Mutations in a minibinder designed against UPF0235 protein SYO3AOP1_0257

The target was UPF0235 protein SYO3AOP1_0257.

Target sequence: MSKRSIVKSISSSKTLANVLQKVADKKNEIILQIYAKPGAKRNKVTDISVEFIGIQLAAQPRDGKANDELLSYLSELFNIKKSGICMIRGDTSRIKTIKVSTDKSEDDIRSLLESEINS

Starting sequence of the 92-residue binder: SEEARRLMRELERTLARLARNPERLDTPELRELLRLARRVMRALRRRQREVEPDPEAGEEEAERRRVAGENIQRSIENVTRLVEGIERALAQ

Backbone model:
């Protein structure tokens, strides 16, 4: 068994952390696990842990506008049309599962999120 | 949770580097990778225990802990497959 084959078999196809992962059998879809923090002064990615991507939002926590703010923020951050960002779980919860339809790689999306932590 | 995040990122970056340069893979490198993967596993299981259900938690916190546990469990499954693959490679 070649060294290249071994590395491919143990590292192929996806990020090990579940919070940002490519959808199997769908090349242009990435799933994000987000913990939303409404009521902030500005939108920001606050942290990336093994269980959630933390995002604070400049929207009221109780007016239902936080979901729209989140989708708009991710659209701007990833430079992706809003139609390519879909909340598939968590409409009434701070815990969100977001589907991103994009040609960008997992590494590109991760880098964009990480740069927001450092800004 | 910073320990688990930092170790997982280190593991992911190491795998990406090896995927670009597979000729650098040798038995010492596989053993180092296995050691790192096992450290990641321990950190993930420690974090999993930290987010176990709390009967005193309110509804929103209980949901947060449940989903956190599911996400961590899926990461554990991914790292487990990696560990097993490295162990098979070293057994040759």
């Amino acid at each position: 068994m070649s060294k290249r084959s071994i590395v491919k078999s143990i590292s192929s196809s996806k990020t090990l952390a579940n919070v940002l992962q490519k959808v199997a059998d769908k090349k242009n879809e990435i799933i994000l696990q987000i913990y939303a923090k409404p009521g902030a002064k500005r939108n920001k990615v606050t942290d990336i842990s093994v269980e959630f991507i933390g995002i604070q939002l400049a929207a009221q926590p109780r007016d239902g506008k936080a979901n729209d703010e989140l989708l708009s923020y991710l659209s701007e951050l990833f430079n992706i049309k809003k139609s390519g960002i879909c909340m598939i779980r968590g409409d009434t919860s701070r815990i969100k599962t977001i589907k991103v339809s994009t040609d960008k790689s997992e590494d590109d999306i991760r880098s964009l999120l990480e740069s927001e932590i450092n800004s | 949770s910073e320990e688990a995040r930092r170790l997982m990122r280190e593991l992911e970056r190491t795998l990406a580097r090896l995927a670009r340069n597979p000729e650098r893979l040798d038995t010492p490198e596989l053993r180092e990778l296995l050691r790192l993967a096992r450290r990641v596993m321990r950190a993930l299981r420690r974090r999993q225990r930290e987010v176990e259900p709390d009967p005193e938690a309110g509804e929103e916190e209980a949901e947060r802990r449940r989903v956190a546990g599911e996400n961590i469990q899926r990461s554990i499954e991914n790292v487990t497959r990696l560990v097993e693959g490295i162990e098979r490679a070293l057994a040759q």

All structures and changes in binding described here were predicted by computation, not measured in the laboratory.

In the first variant, R9I reduced predicted binding. On binder helix 1, R9 had formed a salt bridge with target E114 while lying against the like-charged target R110. I9 made no lasting contact, and binder L25 lost its hold on target K3 and V7. The salt bridge had probably outweighed any repulsion, and the starting design remained the running best.

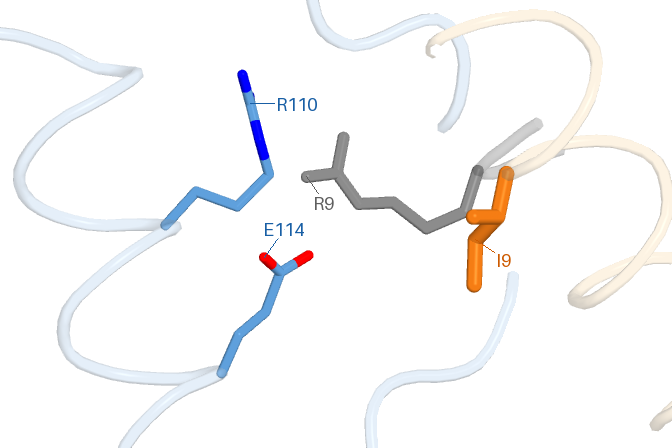
R9I near target R110 and E114, with the old side chain in gray, the new one in orange and target residues in blue. Throughout, dashed lines are the polar contacts of just the one model drawn; the text goes by what most predictions agree on, which may be fewer bonds.

Under E63R and A68L together, predicted binding was far worse. On binder helix 3, E63 had rested against target I95, and A68 against target E51 and F52. The variant could not be placed reliably on the target, so its contacts were unknown. Leucine may have been too large for the space around alanine, but the charge reversal could also have contributed. Neither mutation was kept.

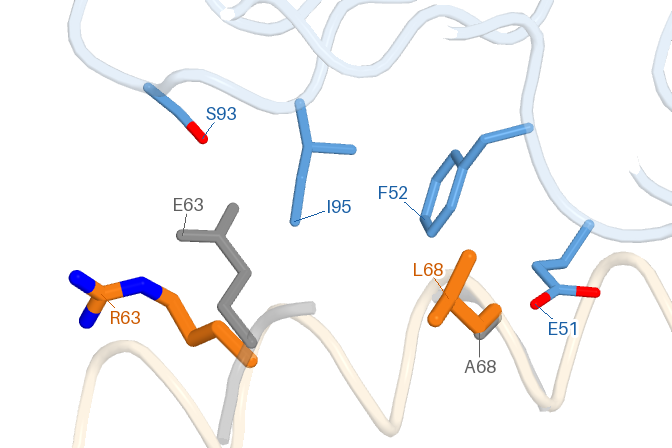
A68L and E63R, overlaid on the earlier design's pose, with target E51, F52, S93 and I95.

Following R47L, predicted affinity stayed about level with the running best. R47, on binder helix 2, had formed a salt bridge with target E51, and L47 lay against the same residue without pairing with its charge. With contacts both gained and lost elsewhere, the salt bridge appeared replaceable. R47 was retained.

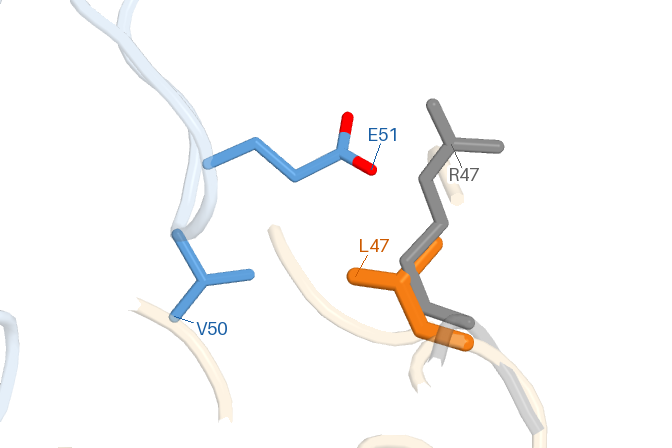
R47L beside target V50 and E51.

Within the binder, the P22V and A68V pair sharply decreased predicted affinity and was discarded. P22, in a loop, had only grazed target K3, whereas A68 had sat against target E51 and F52. Again, no reliable binding arrangement emerged. Both variants that enlarged position 68 had fared badly, suggesting a tight space, although neither tested it alone.

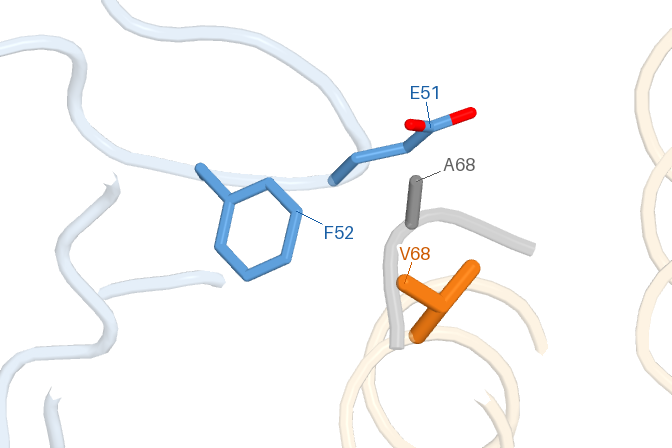
A68V beside target E51 and F52.

For L82E, the prediction was an improvement over the running best. L82, on binder helix 3, had contacted only target I10. E82 kept that contact, reached target S11 and L16, and hydrogen-bonded to S11, although binder L15 drew away from target L16. Glutamate probably suited this spot because its carbon stem could lie on hydrophobic residues while its tip met the serine. This variant became the running best.

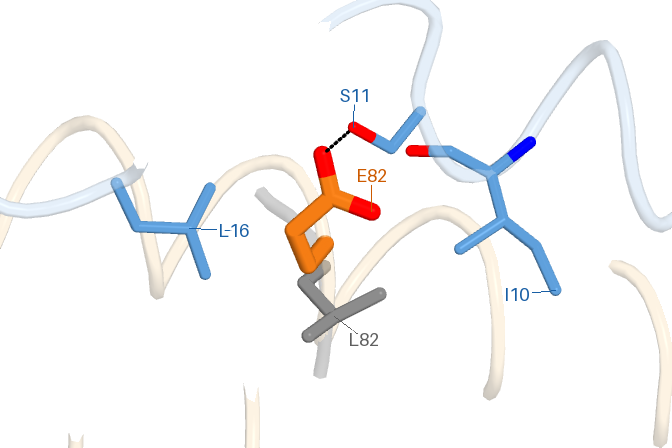
L82E among target I10, S11 and L16.

What N71I and E82M did together was greatly reduce predicted binding. N71, on binder helix 3, had hydrogen-bonded to target N18 and the backbone of target E51; I71 touched both residues but had no polar group to offer. M82 lay against target I10 and T15, without the bond to S11. Losing these hydrogen bonds plausibly caused the decline, though the two effects could not be separated. Both mutations were dropped.

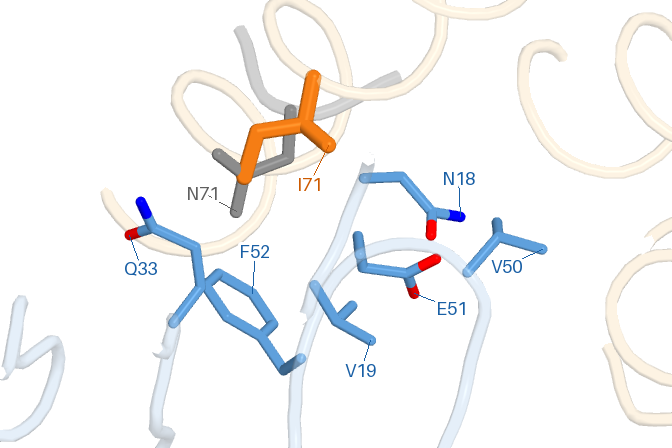
N71I among target N18, V19, Q33, V50, E51 and F52.

Under E12M, predicted binding was far worse. E12, on binder helix 1, had lain along target K14, T15 and L16 and hydrogen-bonded to the backbone of L16 and A17. M12 merely touched L16 and A17, and binder N71, S75 and N78 also lost hydrogen bonds to this target loop. The carboxylate may have held the loop in position for helix 3, so that its loss spread across the interface. E12 was retained.

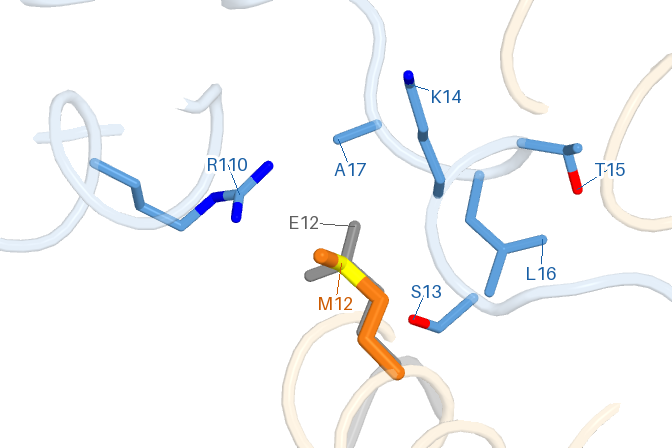
E12M beside target residues S13 to A17 and R110.

Predicted affinity following E82W fell far below that of the running best. W82 still touched target I10 and hydrogen-bonded to target S13, but it lacked the contacts of E82 with target S11 and L16. Binder E12 also lost its bonds to the backbone of target L16 and A17. The bulky ring may have disturbed that loop, and the new hydrogen bond did not compensate. E82 stayed.

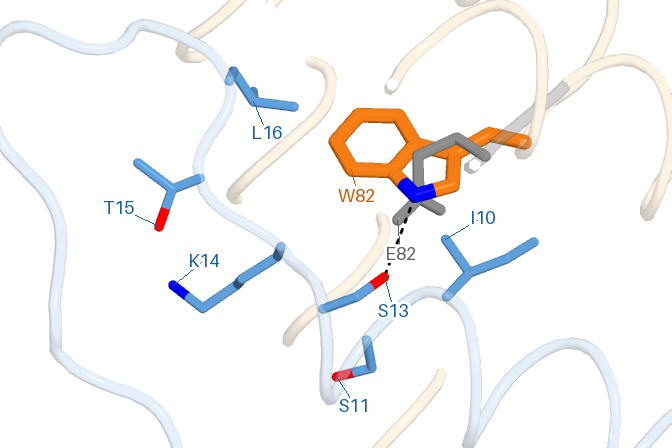
E82W among target I10, S11 and residues S13 to L16.

The L15M change left the binder's predicted affinity essentially unaltered. L15, on helix 1, had only brushed target I10 and L16. The more flexible M15 reached target S11, while binder E63 lost a hydrogen bond to target S93. Either hydrophobic side chain seemed adequate, and the running best was unchanged.

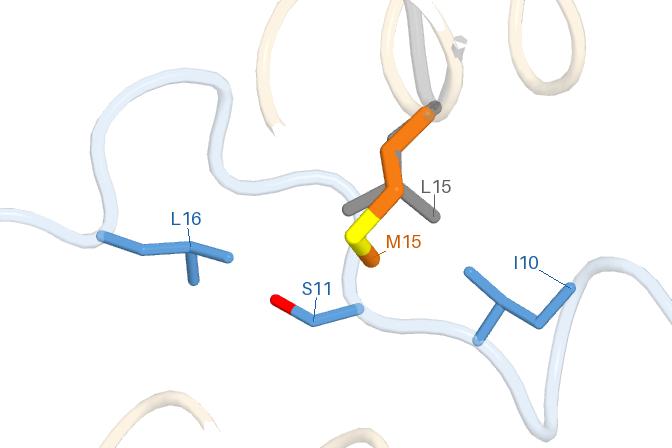
L15M near target I10, S11 and L16.

For A89Y, the prediction showed no real departure from the running best. A89, near the end of binder helix 3, had touched target I6, and Y89 additionally covered target M1, S2 and K3. Chain ends are often mobile, which may explain why the wider contact brought no benefit. The mutation was not adopted.

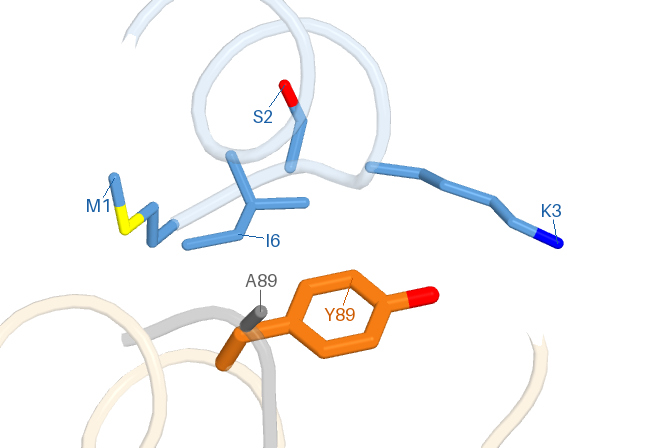
A89Y beside target M1, S2, K3 and I6.

What R64I and R74Y did jointly, on binder helix 3, was strengthen predicted binding. I64 lay against target Y35, F52 and I95, as R64 had, but brought no charge to this hydrophobic patch. R74 had touched only target N18, whereas Y74 also covered target A17 and Q21 and hydrogen-bonded to Q21. Elsewhere, binder E60 gained a bond to the backbone of target R94, and binder E12 lost its bond to target A17. Either mutation could have produced the gain, and both entered the running best.

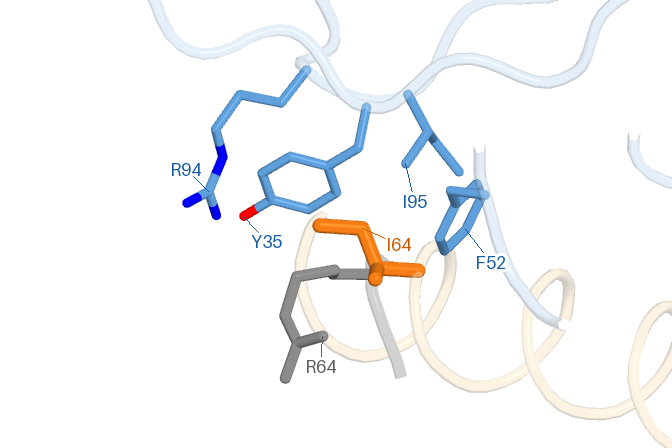
R64I among target Y35, F52, R94 and I95.

Under E63N and S75Y, predicted binding was about the same. Binder position 63 stayed at the fringe of the interface, near target I95. S75, on helix 3, had by then been hydrogen-bonded to the backbone of target L16; Y75 gave up that bond and lay across target L16, A17 and V50. Binder M8 and L11 lost contact with L16, so gains and losses may have cancelled. The pair was not kept.

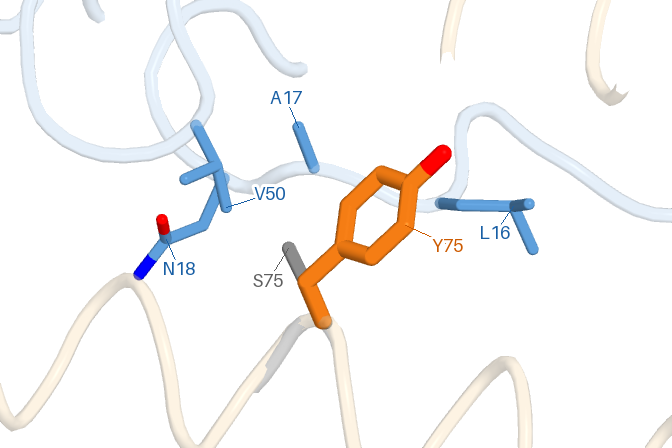
S75Y among target L16, A17, N18 and V50.

Following S75T, predicted affinity rose above that of the running best. T75 preserved the hydrogen bond to the backbone of target L16 and added contact with target V50. Binder N71 gained a bond to target Q33, while binder E12 lost its bond to target L16. Threonine probably helped by supplying a methyl group for the valine without sacrificing the hydroxyl. The mutation was carried forward.

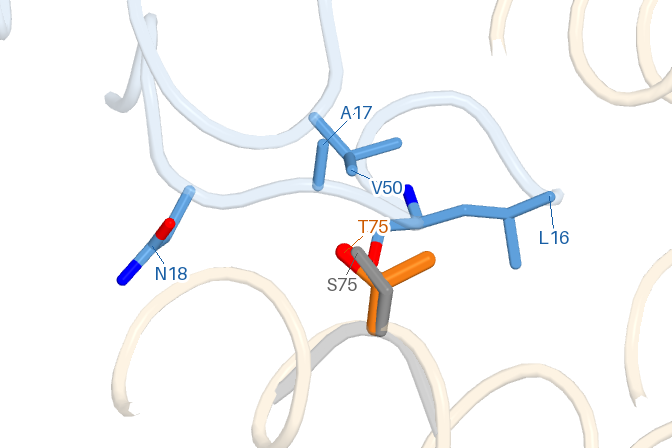
S75T among target L16, A17, N18 and V50.

Within the binder, I64A greatly decreased predicted affinity. Alanine hardly reached target Y35, F52 and I95, against which I64 had nestled. Hydrogen bonds from binder E60 to the backbone of target R94 and from binder N71 to target Q33 also disappeared. The patch seemed to need a side chain large enough to cover it, as both arginine and isoleucine had been. I64 was retained.

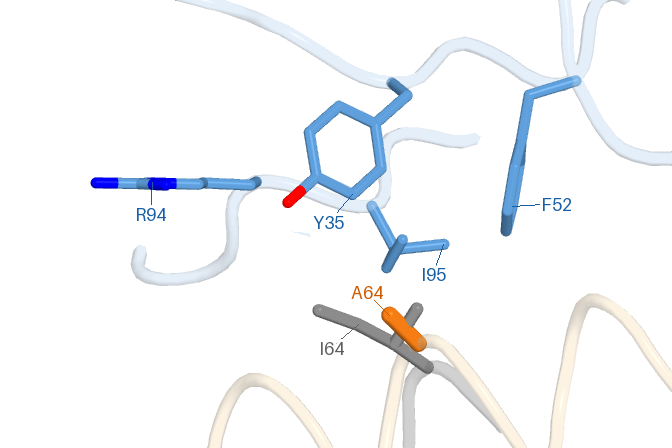
I64A among target Y35, F52, R94 and I95.

For L11Y, the prediction was on a par with the running best. L11, on binder helix 1, had touched target L16, whereas Y11 found no consistent partner. Binder P22 and L30 picked up contacts with target R4 and K3, respectively. The leucine contact was either minor or offset by these, and the mutation was set aside.

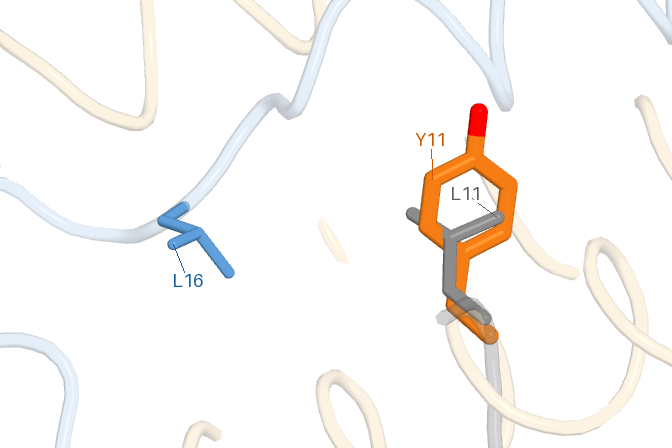
L11Y near target L16.

What L25M did was leave predicted binding much as it was. This binder loop residue had hydrogen-bonded through its backbone to target K3. M25 instead lay against target V7, and binder T27 bonded to K3. The loop apparently had comparable ways of meeting the target's first helix, and L25 was kept.

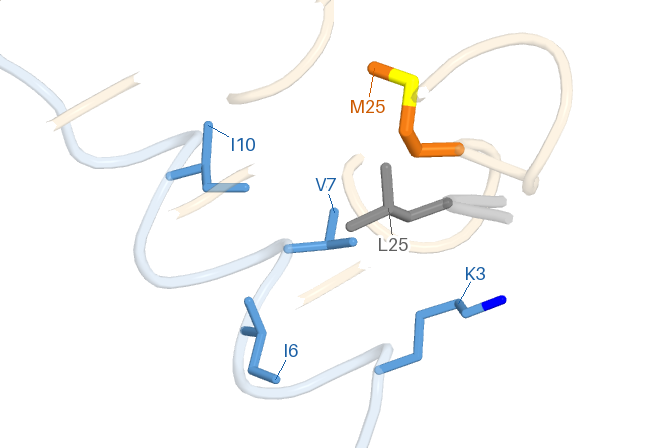
L25M near target K3, I6, V7 and I10.

Under P53A and I72A together, predicted binding was far worse. Binder loop position 53 made no persistent target contact as either residue. I72, on helix 3, had rested on target E51, but A72 scarcely reached E51 or V50. The binder shifted on the target, and its M8, L44 and R47 lost packing against target L16, V50 and E51, respectively. The missing bulk at position 72 was the more direct explanation, although removing proline could have loosened the loop. Neither mutation was kept.

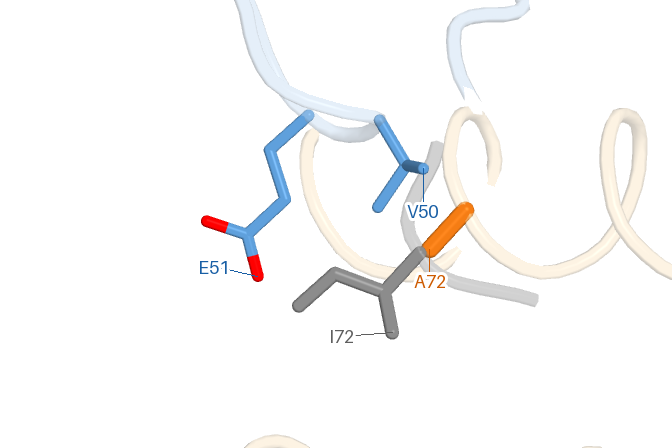
I72A beside target V50 and E51.

Following E63D, predicted affinity was roughly maintained. Binder E63 had only skimmed target R89 and I95, and the shorter D63, with the same charge, skimmed I95 alone. The position seemed to contribute little, and the running best was unchanged.

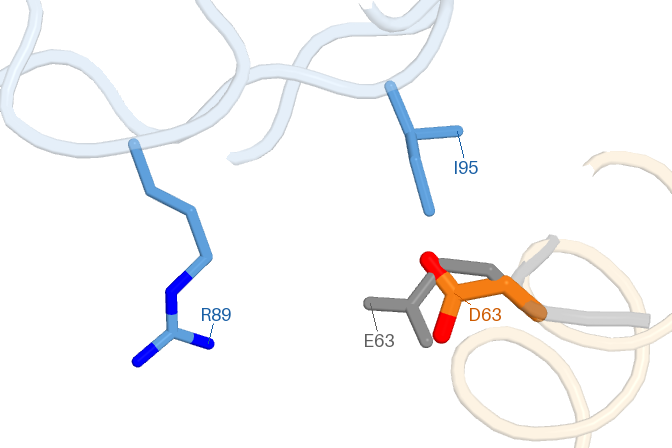
E63D near target R89 and I95.

The best design overall was the S75T variant, which also carried R64I, R74Y and L82E. Its interface was modelled with confidence, and its predicted binding was far better than at the start.

Final sequence: SEEARRLMRELERTLARLARNPERLDTPELRELLRLARRVMRALRRRQREVEPDPEAGEEEAEIRRVAGENIQYTIENVTREVEGIERALAQ

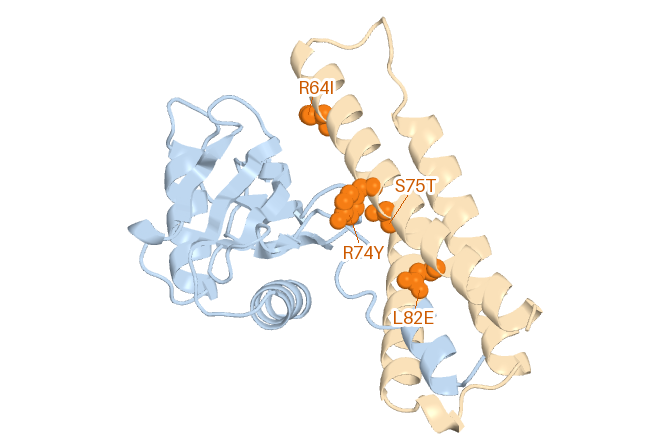
The final complex, with the target in pale blue, the binder in pale orange and side chains that differ from the start as orange spheres.

The predictions favored an interface carried mainly by binder helix 3. They favored a substantial hydrophobic side chain at position 64 on target Y35, F52 and I95, flanked by binder V67 and by E60, which paired with target R94. Around target E51 and F52, they pointed to a small residue at 68, a hydrogen-bonding one at 71 and a larger aliphatic one at 72, although these were changed only alongside other mutations. Along the target loop from T15 to N18, the favored arrangement had threonine at 75, bonding to the L16 backbone and touching V50, together with binder N78 and Y74, the latter reaching target Q21.

Glutamate was favored at binder positions 12 and 82, and arginine at 9, although none of these was among the final model's steady contacts, so their roles there remained uncertain. The predictions argued against making these residues hydrophobic or shrinking position 64 and, less firmly, against enlarging 68, shrinking 72 or removing the polar group at 71. The single mutations tried at binder positions 11, 15, 25, 47, 63 and 89 made little predicted difference, even when they added contact with the target.